The starting design is a nanobody that rests mainly on its CDR3 loop against the strands and neighbouring loops of its target, a vacuolar protein sorting protein from Entamoeba histolytica.

Target sequence: MNDTPHQFIPIIKIISQSQKYQDDDIVKLCENYGKVGRIKALPQQENHYYISFETVEYAHAAFYGLKENKDLIVCRP

Starting design: QVQLVESGGGSVQAGGSLRLSCAASGNTSSLYAMGWFRQAPGKEREGVAALNTKIGITYYADSVKGRFTVSLDNAKNTVYLQMNSLKPEDTALYYCAAMNINFNSIELLGIFAQYWGQGTQVTVSA

Structure prediction before any mutation:
């Protein structure tokens, strides 16, 4: 369902499940998969981030790659 | 750079209709999203409707479905919000927003919007 062509967007959601990651750490983790556009920490949801990437392909790679990190929950919005 | 100018606000009695316009100018070919948000006094800004400018898919808040319609005139780079069956709770300052990022929800437009208009007031009397 979420992997159809019309549902691929260059944005993922990340929830950090531990206090060891700061905002810059989230950016660095995402940059391993491609150029990051913007990161938005949600002001009313601690440790929740939306990250945009330059391309949908980078977001796709980050989604599947970062899902392996046990300290993160990675979602497609 | 993109500039957004809203118009069409005003006062109307409950059950009435208004049509808002949001004219975009500047580098509009880069846009992926245009949409409408509103904020009533003392409340947080909320999403109303959005449109993907590349493929025409539209999104609506549940509170406006069936009453509001968002549409695009590509020739004029103008997005409209047709508001029918207006209620007093629709009273708010309405803002146009836009961005050059593909998206799938009004929430994402609200989070990533690069451009915002100044707003146009809509007042609905009981």

All structures and binding outcomes here are computed predictions, not measurements. Numbering is sequential along each chain and follows no antibody scheme.

The binder's I101, L108, I111 and F112 cover a patch formed by target I11, R38, K40, L42, Y50, S52 and P77. Around them, binder N104 touches target I9 and hydrogen-bonds to the backbone of target P77, while binder Q114 leans on target R38. Framework E44 hydrogen-bonds to target Q44. Each design mutates the incumbent, the best binder so far.

N102V/I111Q/Q114E is predicted to be a large setback. The model finds no reliable pose, so there are no new contacts to read. I111 normally lies against target K40, L42 and Y50, where a polar amide may fit poorly, but the three mutations cannot be separated.

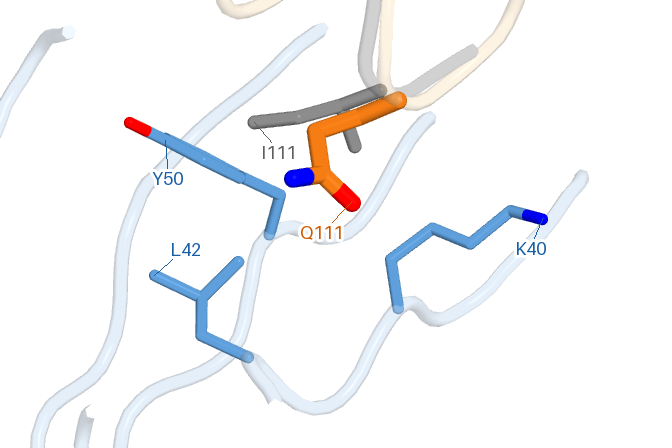
I111Q beside target K40, L42 and Y50, with the old side chain gray, the new one orange and target residues blue. Dashes in these pictures mark polar contacts in a single prediction; the text counts only contacts that most of the models share.

With N102I/N104H/L108R in place, the binder is expected to fall far below the incumbent. Again its placement is uncertain. One plausible cost is arginine's charge where leucine met the largely nonpolar surface of target I11, Y50 and P77.

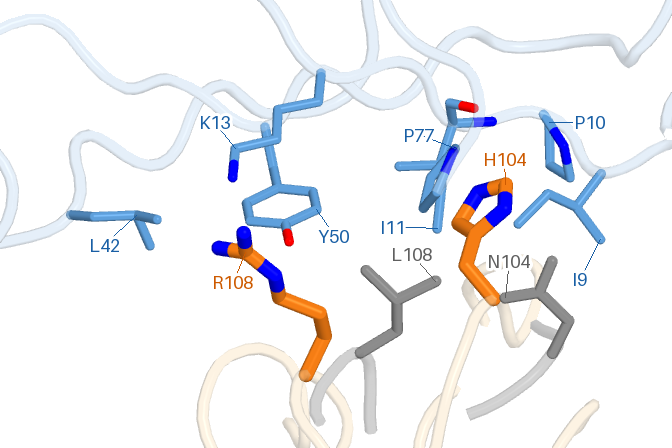
L108R and N104H laid onto the earlier pose, near target I9, I11, Y50 and P77.

Carrying N100D/I111V/Q114E, the design is predicted to bind more strongly than the incumbent. D100 and E114 both form salt bridges with target R38, which the neutral amides only touched, and binder E107 gains a hydrogen bond to target Y50. The shorter V111 loses target L42, a cost the charge pairing may outweigh. This design becomes the incumbent.

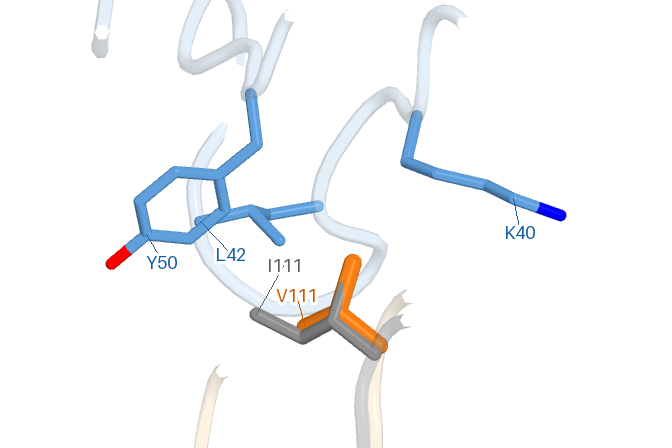
I111V beside target K40, L42 and Y50.

Against the target, N104D/L108Q makes for a worse predicted binder. D104 still touches target I9 but loses the hydrogen bond to target P77, consistent with aspartate lacking asparagine's donor group. Q108 keeps target P77 but gives up I11 and Y50. New contacts from binder I101 and N102 to target P10 and F8 apparently do not compensate.

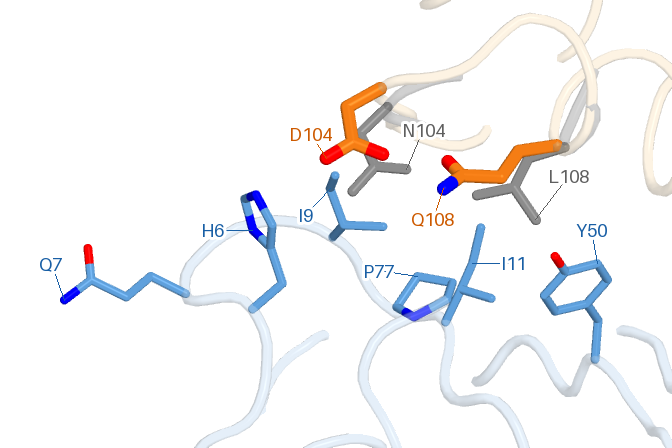
L108Q and N104D near target I9, I11, Y50 and P77.

Following N102D/V111I/E114Q, the modelled complex shows improved binding. D102 keeps its contact with target P10 and now touches and hydrogen-bonds to target H6, whose ring can donate to a carboxylate. Binder I55 and I57 gather against the same histidine, and N104 bonds to its backbone. The two reversions recover target L42 and surrender position 114's salt bridge. This is the new incumbent, differing from the start only by N100D/N102D.

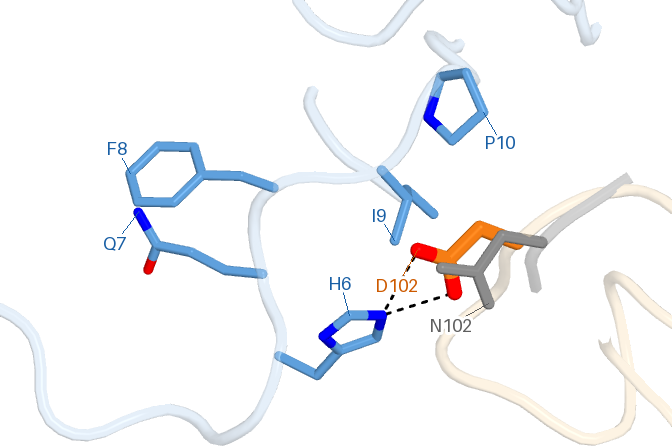
N102D beside target H6 through P10.

Predicted binding under I57F/L108R/I111T is severely impaired. No dependable pose emerges. Charge at 108 and a smaller, polar residue at 111 plausibly spoil the hydrophobic cover over target Y50, though I57F may contribute.

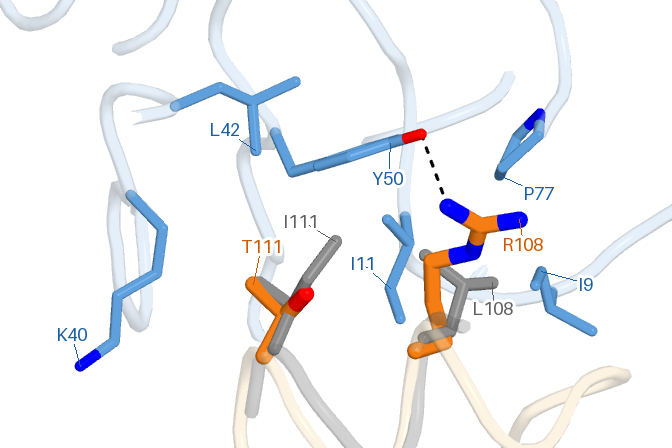
L108R and I111T near target I11, L42, Y50 and P77.

N52S/I57H/D100W amounts to a large predicted setback. None of the new side chains holds a steady contact, whereas I57 lay against target H6 and binder N52 and D100 grazed target H6 and R38, respectively. Binder I55, D102 and N104 also lose interactions with H6, suggesting that this cluster is easily disturbed as a whole.

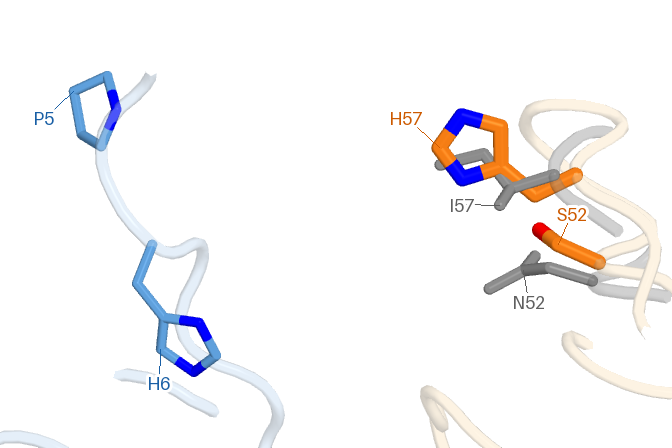
I57H and N52S near target P5 and H6.

With D102G/N104D/E107D in place, the modelled binder badly underperforms the incumbent. Glycine has no side chain to offer target H6, D104 loses the bond to its backbone, and binder I55 and I57 let go too. D107, one carbon shorter than glutamate, no longer bonds to target Y50.

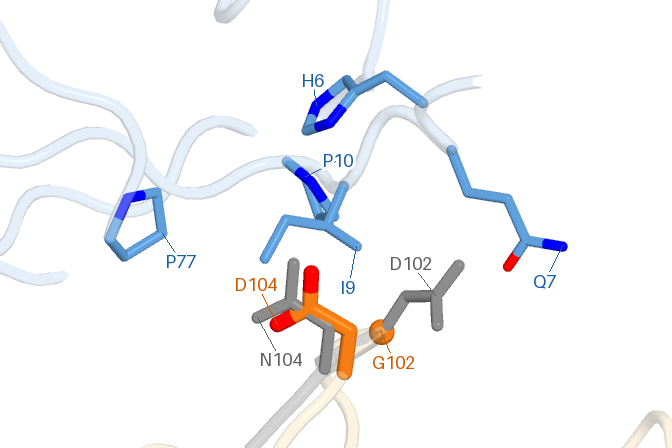
D102G and N104D near target H6, I9 and P10.

Carrying D102M/F103N/F112L, the design is expected to be a far weaker binder. L112 retains target I11, K40 and Y50 but loses S52 and R38, including a backbone hydrogen bond; leucine seems too small to span the patch. M102 shifts to target I9 as the H6 cluster dissolves, and position 103 remains peripheral.

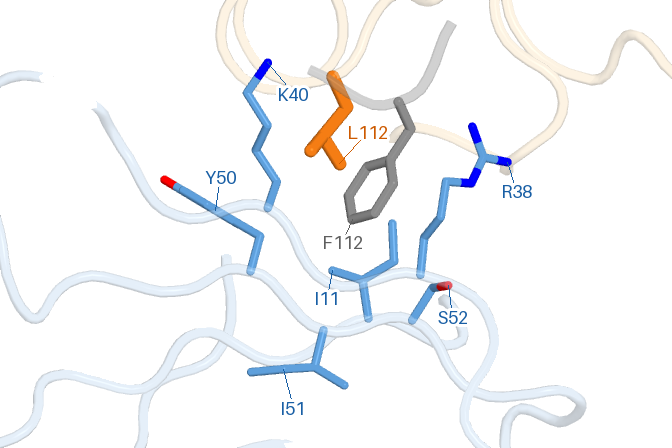
F112L among target I11, R38, K40, Y50 and S52.

D100N/F103G/N104R makes for a much worse binder in the prediction. Positions 100 and 103 lose their faint contacts, and R104 touches only target I9. Binder I55, I57 and D102 also lose interactions with target H6, perhaps because long arginine or flexible glycine alters the loop.

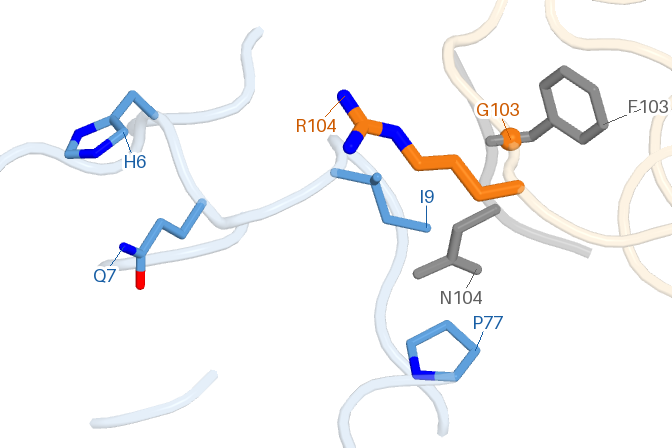
N104R and F103G near target H6, I9 and P77.

Following D102N/N104Y, the computed complex shows greatly impaired binding. Y104 spreads across target P5, H6, I9 and P77 and hydrogen-bonds to H6. However, N102 moves to target I9, and binder I55 and I57 leave the histidine. More contacts at one residue need not mean a better interface.

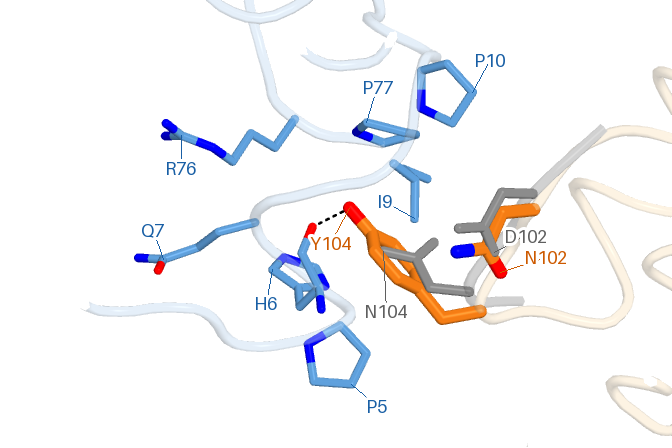
N104Y and D102N near target P5, H6, I9 and P77.

Binding under I55Y/F112I/Q114N is predicted to suffer heavily. Y55 and N114 keep their predecessors' partners, target H6 and R38. I112 preserves the backbone hydrogen bond and still meets target I11 and Y50, but no longer rests against R38, K40 or S52. The missing aromatic ring is the likeliest cause, though it is not isolated.

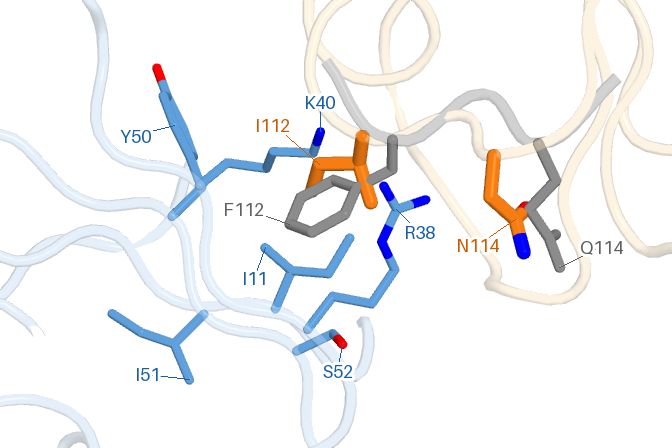
F112I and Q114N near target I11, R38, K40, Y50 and S52.

For N104S/I111Q/Q114W, the prediction is a large setback. The binder cannot be placed with confidence, so contacts offer no explanation. The mutations remove both the asparagine that bonded to target H6 and the isoleucine that reached target L42, and either could matter.

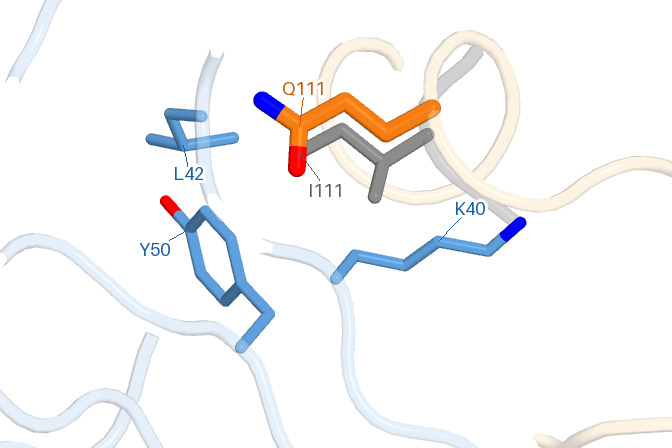
I111Q laid onto the earlier pose, beside target K40, L42 and Y50.

With A33G/E107M in place, the design is predicted to outbind the incumbent. M107 trades a hydrogen bond to target Y50 for nonpolar contact, and flexible methionine generally suits aromatic rings. Binder F112 adds target I51, while I57 slips away from target H6. Position 33 makes no steady contact before or after, though an indirect effect is possible. Both mutations are carried forward.

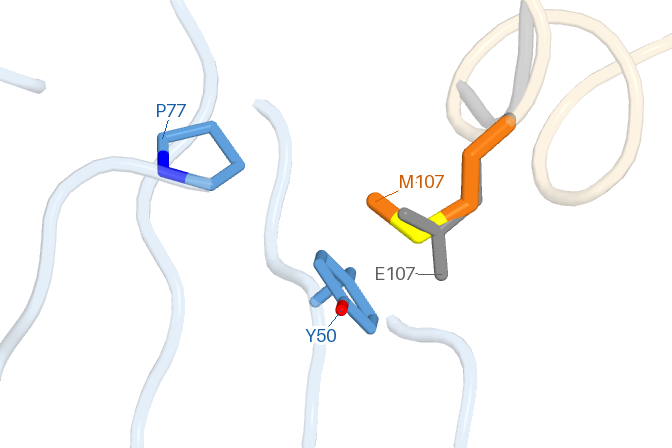
E107M beside target Y50 and P77.

Carrying L108F/I111V, the binder is expected to be far weaker than the incumbent. F108 keeps leucine's partners and adds target I9, while V111 loses target L42. These contacts hardly explain so large a drop. Since valine appeared in an earlier improvement, phenylalanine's bulk is a reasonable suspect.

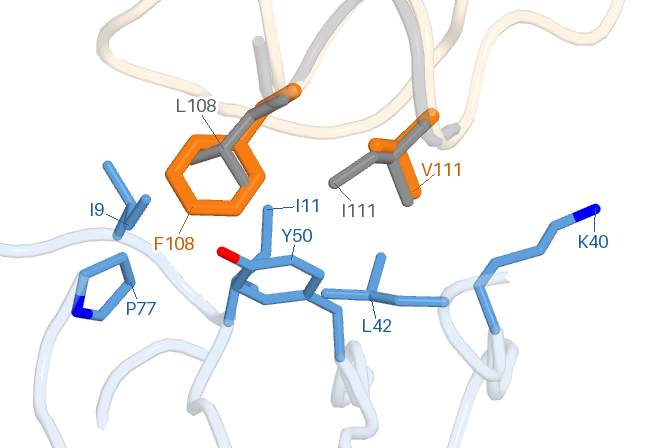
L108F and I111V near target I9, I11, L42 and Y50.

Against the target, I57R/D102W/F103P makes for a far worse predicted binder. The model settles on no trustworthy pose. I57 and F103 only brushed the target, but tryptophan removes the carboxylate that bonded to target H6, and proline may distort CDR3.

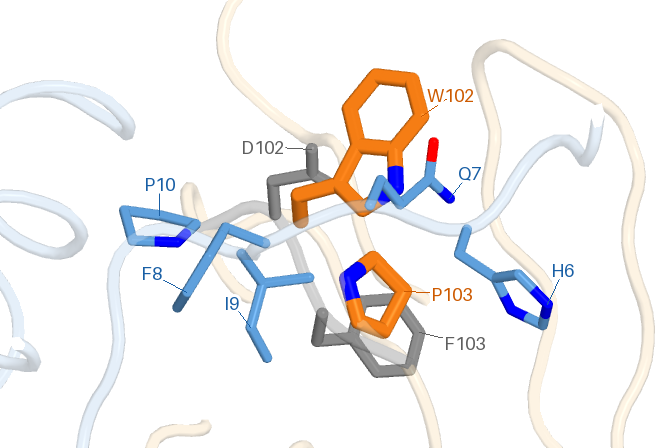
D102W and F103P beside target H6 through P10.

The best design overall carries A33G/N100D/N102D/E107M. It is predicted to bind far better than the start, with a confidently modelled interface.

Final design: QVQLVESGGGSVQAGGSLRLSCAASGNTSSLYGMGWFRQAPGKEREGVAALNTKIGITYYADSVKGRFTVSLDNAKNTVYLQMNSLKPEDTALYYCAAMDIDFNSIMLLGIFAQYWGQGTQVTVSA

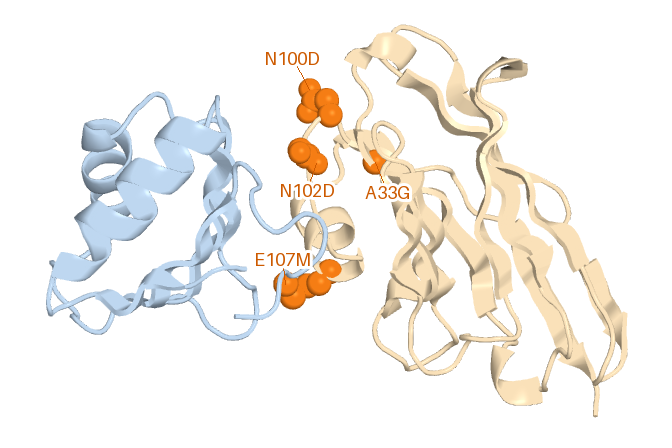
The final complex, with the target pale blue, the binder pale orange and the side chains that differ from the start as orange spheres.

The predictions favor a hydrophobic core over the target's strands: binder I101, L108, I111 and aromatic F112, with M107 against target Y50. At the edges they favor short polar side chains. D100 forms a salt bridge with target R38 in the final model, while D102 and N104 hydrogen-bond to target H6, supported by nonpolar I55. Neutral glutamine suffices at 114.

They disfavor polar or bulkier residues at 108, polar ones at 111, smaller aliphatic ones at 112, and replacements for D102 or N104 that loosen the hold on target H6. Because every design changes several residues together, these preferences for individual positions remain inferences.